The target is NirD, the small subunit of nitrite reductase from an unclassified Neptuniibacter.

Target sequence: MTTIDSNAEWIDLCSKNDLIPHSGVAAMHEGQQIALFYIPEYENEIFAVGNNDPFSGSNVLSRGLIGDLQGEPMVASPLYKQHFSLSSGACIEEPDVSVPVWPARFVDDQVQIML

Starting antibody Fv, with each chain numbered sequentially: VH: QVQLVQSGAEVKKPGSSVKVSCKASGGIFSDSIYSWVRQAPGQGLEWMGWISPALGLTNYAQKFQGRVIITADESSNTAYMELNSLKSEDTAVYYCAKEENYFTFDPDDIGSGALDIWGQGTMVTVSS VL: DIVLTQTPLSLPVSLGDQASISCRSSQSFKFKYFGKNLHWYLQKPGQSPKLLIYKVSNRASGVPDRFSGSGSGTDFTLKISRVEAEDLGVYFCSQLGEGYRTTFGAGTKLELK

The two are predicted to dock like this:
């Protein structure tokens, strides 16, 4: 039986050394601007979300403040501080608004995401 | 205590440009968003745009898009507003004003657009 | 963009009167966040505007208790319980709209009868 080739493939995006704990960095892959957050205190440690702030249209979320609300890792946008879940992408201030999220992990010294 | 001090009054001819400065003192320049607001004689307030020096981002009112350029110089703690292709209806007092934009995570501290400190205003007169 | 309609445009008073100024937004916001970002300013003669009330009902530092703000949705009100001479001038409402653009109302002139 032939398995259909899956799009569930992990890709190498950047080196772990490109990341700063408790901070975000921006990365680009095939025209998509991705915000990566390294938070060692969480079991998953690393989170990938869209870098676009949907309220301003600016690619700034990687420059936001990281925090925790009731166990949920979050980023506050650096402009007007709306909060987005790093796990689900959902916005606290407008629950019908979200940003894209992607699974992310470390393998060896590489940051991988699943697109 | 933050203060905003603007450059002096200017008289300009139609078709020219003006660049007004706004120097901030008494705080950290990049901890604020700076807006420009004008007021024609006997008229109300008209928001023109803002700049976030920390992020290098600008936002303009649609009426002024293409004519206004707002910039900031962090080395001098100064914001600038340049208005091009001046017309007589651009005669106004031009204010800079700021709102706080502290780095904070607290959900109760989200931004609001409230302009808490204003400069003294700069009269720009456009006449032939 | 939003239009903020202030009424009245001119409000003659005697000192000690109660005064009330209305600000109405032309439309509801797509995002509920922006509806709360309604602010009030006073511009005294010959001066720059000064923040009085932010986020509908919060008094700015140094603003006396006689000033209060209220409202929700598209309808907002500034009240002055006892007008003093220092309160005379033009009152403006403003709102932070979608795309993070600010709009001002046309102003209400508070003046002696």
């Amino acid at each position: 039986m032939t398995t259909i080739d899956s799009n569930a493939e992990w890709i190498d995006l950047c080196s772990k050394n490109d990341l700063i704990p408790h901070s975000g960095v921006a990365a680009m892959h095939e025209g998509q601007q991705i915000a990566l957050f390294y938070i060692p205190e969480y079991e998953n440690e690393i989170f990938a979300v869209g870098n676009n702030d949907p309220f301003s249209g600016s690619n700034v979320l990687s420059r936001g403040l990281i925090g925790d609300l009731q166990g949920e890792p979050m980023v506050a946008s650096p402009l007007y501080k709306q909060h987005f879940s790093l796990s689900s992408g959902a916005c606290i201030e407008e629950p019908d608004v979200s940003v894209p999220v992607w699974p992310a992990r470390f393998v060896d010294d590489q940051v991988q995401i699943m697109l | 205590q933050v203060q905003l001090v603007q450059s002096g009054a200017e008289v300009k001819k139609p078709g020219s440009s003006v660049k007004v400065s706004c120097k901030a003192s008494g705080g950290i320049f990049s901890d604020s968003i700076y807006s420009w607001v004008r007021q024609a004689p006997g008229q109300g307030l008209e928001w023109m745009g803002w700049i976030s020096p920390a992020l290098g981002l600008t936002n303009y009112a649609q009426k002024f898009q293409g004519r206004v350029i707002i910039t900031a110089d962090e080395s001098s703690n100064t914001a600038y507003m340049e208005l091009n292709s001046l017309k007589s209806e651009d005669t106004a007092v031009y204010y800079c004003a700021k709102e706080e934009n502290y780095f904070t995570f607290d959900p109760d501290d989200i931004g609001s657009g409230a302009l808490d400190i204003w400069g003294q205003g700069t009269m720009v007169t456009v006449s032939s | 963009d939003i239009v903020l309609t202030q009424t009245p445009l001119s409000l003659p008073v005697s000192l000690g009167d109660q005064a009330s100024i209305s600000c109405r937004s032309s439309q509801s916001f797509k995002f509920k966040y922006f509806g709360k970002n309604l602010h009030w300013y006073l511009q005294k003669p010959g001066q720059s505007p000064k923040l009085l009330i932010y986020k509908v009902s919060n008094r700015a530092s140094g603003v006396p208790d006689r000033f209060s703000g209220s409202g929700s949705g598209t309808d907002f009100t500034l009240k002055i319980s006892r007008v003093e001479a220092e309160d005379l001038g033009v009152y403006f409402c403003s709102q932070l709209g979608e795309g993070y653009r600010t709009t001002f109302g046309a102003g209400t002139k508070l003046e002696l009868k």

All structures and binding effects here are predicted by computation, and none comes from experiment.

## Variant 1: light Y33K + L96K

Light Tyr33 makes a backbone hydrogen bond to target Glu94, and light Leu96 rests against target Tyr80. Changing both to lysine is expected to hurt badly. The complex cannot be modelled reliably, perhaps because a charge beside the Tyr80 ring is costly to bury.

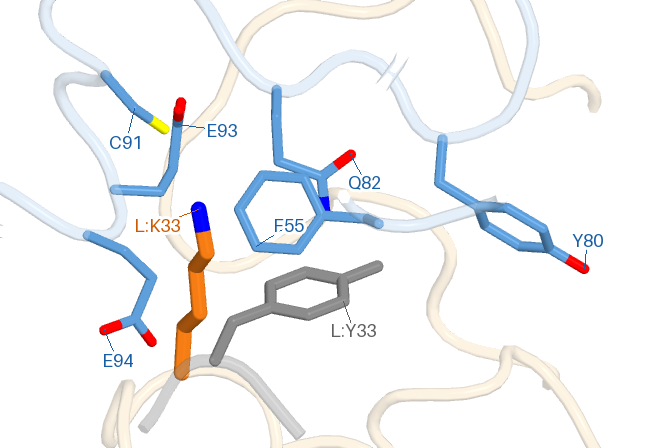
Light Y33K is overlaid on the earlier pose near target Phe55, Gln82 and Glu94, with the old side chain gray, the new one orange and the target blue. Each close-up shows one of several predicted models, with close polar atoms joined by dashes; the text follows the consensus of the predictions, so the two can differ.

## Variant 2: heavy P107L + G113S

In CDR-H3, heavy Pro107 contacts target Leu69 and His83, while heavy Gly113 grazes target Tyr80. The pair gives a large predicted loss, and no dependable binding arrangement emerges. Proline and glycine both shape backbones, so either mutation may distort the loop.

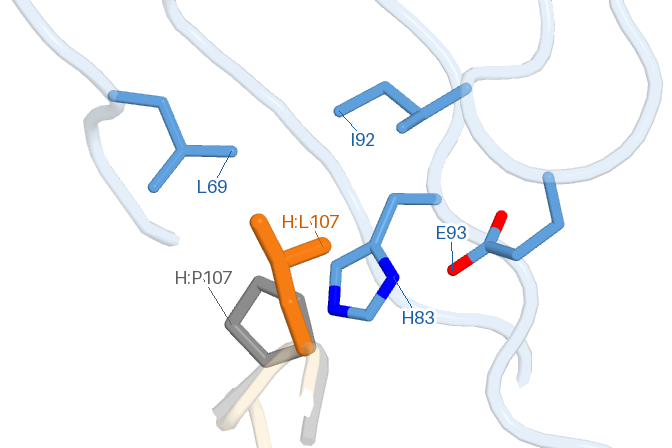
Heavy P107L is shown with target Leu69 and His83.

## Variant 3: light F31Y + Y33F

In CDR-L1, light Phe31 lies against target Phe55, Glu94 and Val97, near the backbone bond from light Tyr33 to Glu94. This variant is a better predicted binder and becomes the parent sequence. Light Tyr31 keeps the same partners, while light Phe33 trades the bond for packing with target Phe55, Gln82 and Glu94. Broader aromatic contact may explain the gain, though the mutations are not separated.

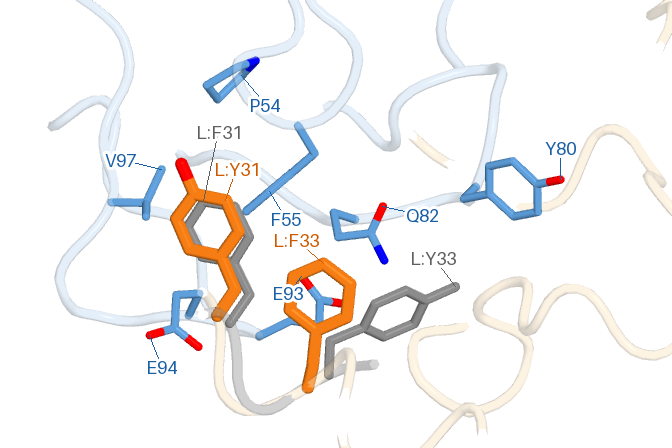
Light F31Y + Y33F is shown with target Phe55, Gln82, Glu94 and Val97.

## Variant 4: heavy F105W + light F33H

Heavy Phe105 covers the target strand from Leu65 to Leu69, plus Met74 and His83. Light Phe33 sits against target Phe55, Gln82 and Glu94. The predicted effect is positive, and both mutations are carried forward.

Heavy Trp105 covers less of that strand but reaches target Val75 and Ala76. Light His33 hydrogen-bonds to target Gln82 and Glu94, suggesting that a polar ring suits this polar patch. Heavy Asp106 also gains a backbone bond to target His83, and heavy Asp109 a salt bridge to target Lys81.

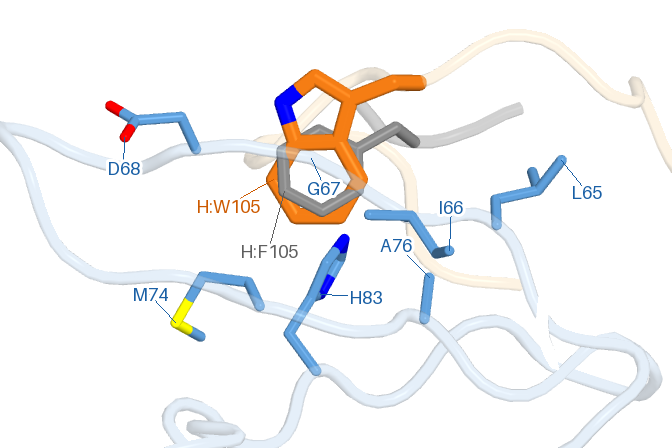
Heavy F105W is shown with target Ile66, Gly67, Met74, Ala76 and His83.

## Variant 5: heavy D109L

Heavy Asp109 supplies the salt bridge to target Lys81. Leucine here is predicted to be strongly deleterious, leaving the antibody's placement uncertain. Its size is similar but it cannot pair with lysine, so the lost charge probably matters.

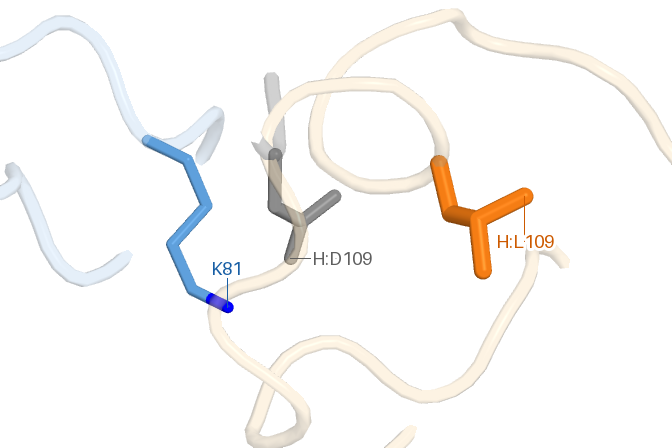
Heavy D109L is overlaid on the earlier pose beside target Lys81.

## Variant 6: heavy I33T + S112Q

Heavy Ile33, in CDR-H1, nestles against target Leu79 and Tyr80, and heavy Ser112 only brushes Tyr80. The result is a predicted loss. Heavy Thr33 holds no steady contact, and heavy Gln112 stays marginal. Threonine is probably too small and polar for this hydrophobic spot.

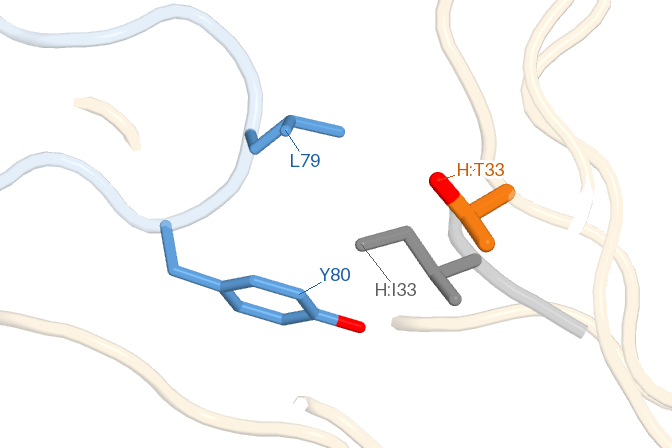
Heavy I33T is shown with target Leu79 and Tyr80.

## Variant 7: heavy I33E

Here heavy Ile33 alone changes, putting glutamate where it meets target Leu79 and Tyr80. This is a far poorer predicted binder, with no trustworthy model of the complex. Burying a carboxylate is the likely cost, consistent with a need for nonpolar bulk.

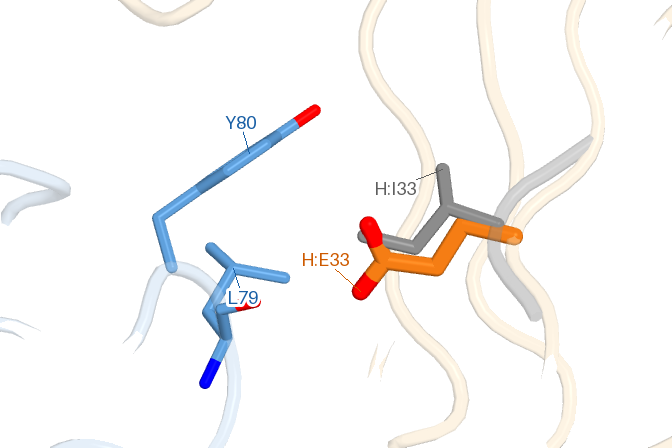
Heavy I33E is overlaid on the earlier pose near target Leu79 and Tyr80.

## Variant 8: heavy Y102N + light Y100L

Heavy Tyr102 makes a backbone bond to target Lys81. Light Tyr100, in CDR-L3, touches target Phe55, Ser56 and Tyr80 and hydrogen-bonds to Gln82. The combination is expected to help and becomes the parent sequence.

Heavy Asn102 keeps the backbone bond, light Leu100 retains only target Ser56 and Tyr80, and heavy Leu57 picks up target Ser58. With the mutated positions losing contacts overall, the gain has no clear explanation.

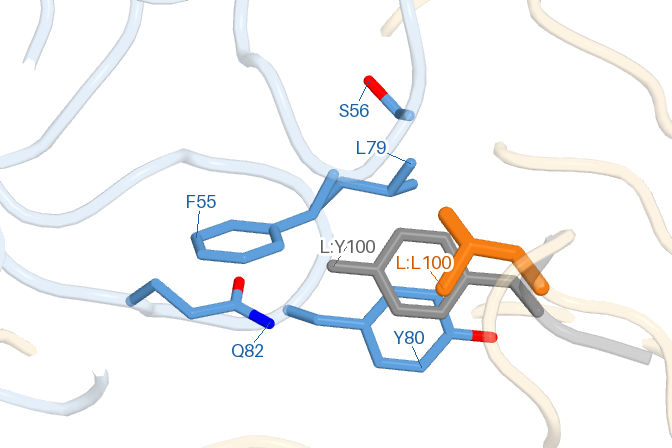
Light Y100L is shown with target Phe55, Ser56, Tyr80 and Gln82.

## Variant 9: heavy N102M + light L100I

Heavy Asn102 bonds through its backbone to target Lys81, and light Leu100 contacts target Ser56 and Tyr80. The predicted effect is negative. Light Ile100 adds target Phe55, but heavy Met102 gives up the bond and leans on target Tyr80. Packing may be a poor substitute for that bond.

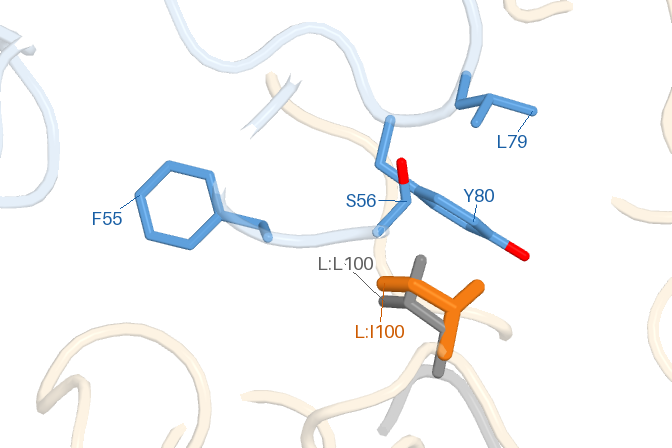
Light L100I is shown with target Phe55, Ser56 and Tyr80.

## Variant 10: heavy N101D + light L100I

The same change at light Leu100, beside target Ser56 and Tyr80, now accompanies a mutation of heavy Asn101, which hydrogen-bonds to target Lys81. The pair is predicted to be neutral, so the parent sequence stays. Light Ile100 again reaches target Phe55, while heavy Asp101 hardly meets Lys81 despite its opposite charge. Unless these effects cancel, heavy N102M is the likelier cause of the previous loss.

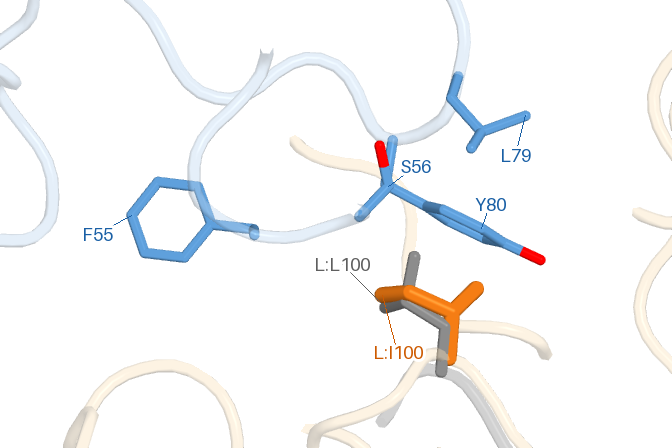
Light L100I is shown among target Phe55, Ser56, Leu79 and Tyr80.

## Variant 11: heavy G111N + light L96Y

Heavy Gly111 and target Tyr80 share a backbone-to-backbone hydrogen bond, and light Leu96 contacts the same tyrosine. A large predicted loss follows, without a credible bound structure. Both replacements are bigger, so either may crowd Tyr80.

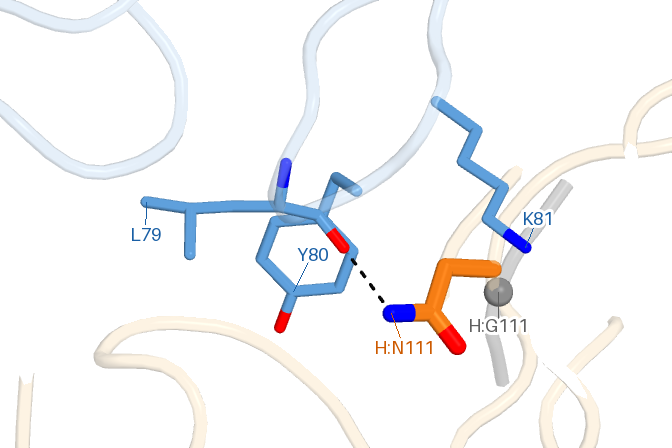
Heavy G111N is shown with target Leu79, Tyr80 and Lys81.

## Variant 12: heavy N102T + light H33F

Heavy Asn102 holds its backbone bond to target Lys81, while light His33 hydrogen-bonds to target Gln82 and Glu94. These mutations are expected to hurt. Heavy Thr102 preserves its bond, but light Phe33 loses both side-chain bonds and its contact with target Phe55 and Glu93. This supports histidine's value, though the threonine may contribute.

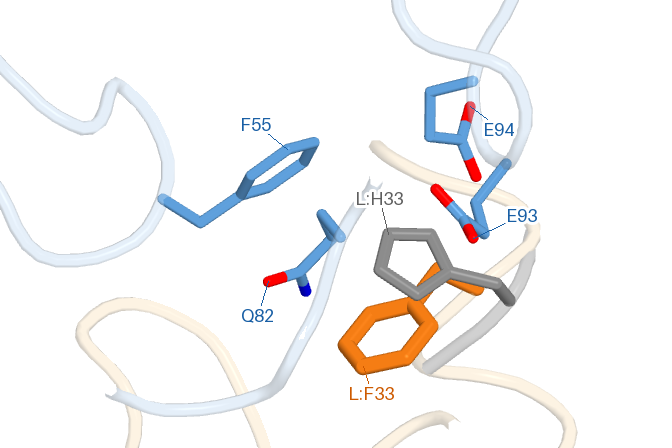
Light H33F is shown with target Phe55, Gln82, Glu93 and Glu94.

## Variant 13: heavy T104W + light Y31N

Heavy Thr104 skims target Leu65, and light Tyr31 lies against target Phe55, Glu94 and Val97. The pair is predicted to be strongly deleterious. Heavy Trp104 stays peripheral, while light Asn31 leaves Phe55 and Val97 and bonds to the backbone of target Glu93. Light Lys32 and His33 lose their bonds to target Glu94 and Gln82 respectively, so the missing ring may normally steady CDR-L1.

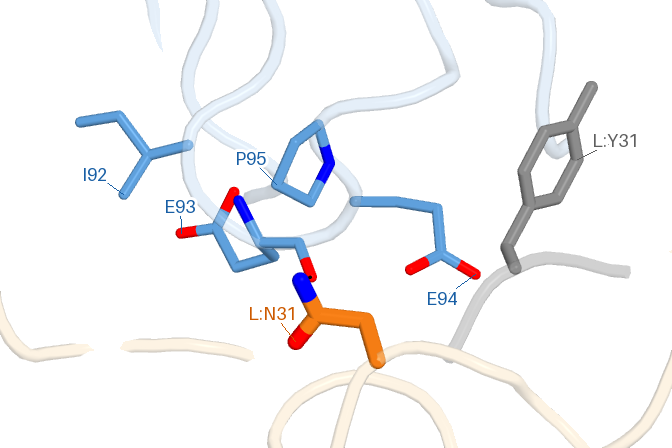
Light Y31N is shown near target Glu93, Glu94 and Pro95, with the old binder overlaid on the new pose.

## Variant 14: heavy L57I + light Y31R

Heavy Leu57, in CDR-H2, contacts target Ser58, and light Tyr31 spans target Phe55, Glu94 and Val97. This variant is a poorer predicted binder. Heavy Ile57 makes only glancing contacts, and light Arg31 keeps just Glu94, without a salt bridge. Lost hydrophobic packing at either position could be responsible.

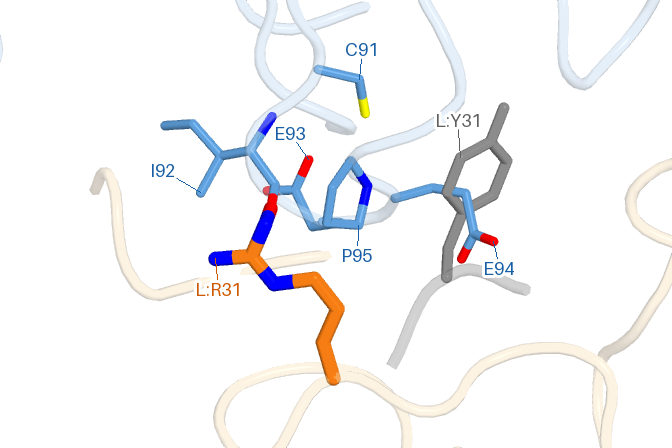
Light Y31R is shown near target Glu93, Glu94 and Pro95, with the old binder overlaid on the new pose.

## Variant 15: heavy T104E

Heavy Thr104 has only a faint contact with target Leu65. Glutamate gives a predicted gain and is kept. Heavy Glu104 remains peripheral, while heavy Trp105 gains a hydrogen bond to the backbone of target Asp68 and heavy Phe103 leaves Leu65. The benefit may be indirect, but these shifts also occur in neutral variant 10, so the contacts do not settle the cause.

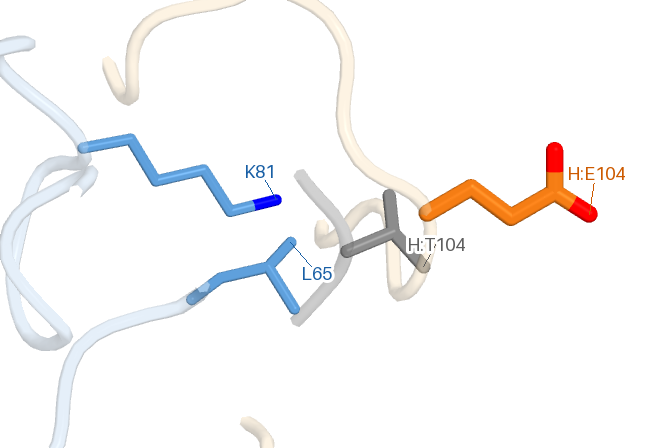
Heavy T104E is shown with target Leu65 and Lys81.

## What the predictions favor

Variant 15 is the best design and a far better predicted binder than the start. It carries heavy Y102N + T104E + F105W and light F31Y + Y33H + Y100L.

Final sequence: VH: QVQLVQSGAEVKKPGSSVKVSCKASGGIFSDSIYSWVRQAPGQGLEWMGWISPALGLTNYAQKFQGRVIITADESSNTAYMELNSLKSEDTAVYYCAKEENNFEWDPDDIGSGALDIWGQGTMVTVSS VL: DIVLTQTPLSLPVSLGDQASISCRSSQSFKYKHFGKNLHWYLQKPGQSPKLLIYKVSNRASGVPDRFSGSGSGTDFTLKISRVEAEDLGVYFCSQLGEGLRTTFGAGTKLELK

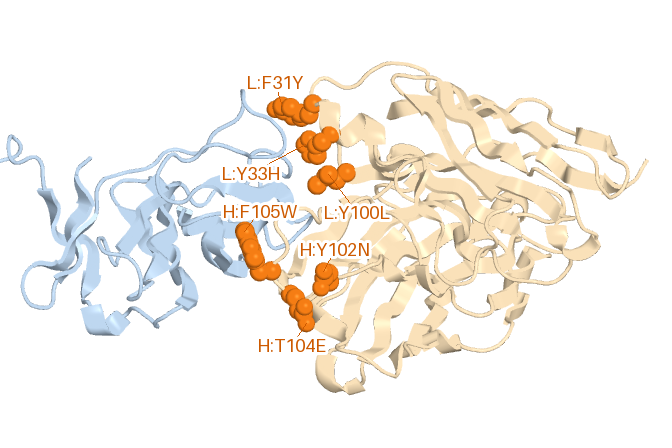
The final complex shows the target in pale blue, the binder in pale orange and the changed side chains as orange spheres.

Around target Leu79 and Tyr80, the predictions favor close nonpolar packing from heavy Ile33, Trp50 and Leu55 and light Leu96 and Leu100. Heavy Glu99 and Gly111 add hydrogen bonds to Tyr80. Target Lys81 is best served by an acid at heavy 109 and a backbone bond from heavy Asn102.

On the flanks, a large aromatic at heavy 105 suits the target strand around Gly67, and glutamate is favored next door at heavy 104. An aromatic at light 31 covers target Phe55 and Val97, while a hydrogen-bonding ring at light 33 matches target Gln82 and Glu94.

The clearest things to avoid are a charge at heavy 33 and loss of the acid at heavy 109. Paired mutations also argue, less directly, against crowding target Tyr80, removing the ring at light 31, or replacing the proline and glycines that shape CDR-H3.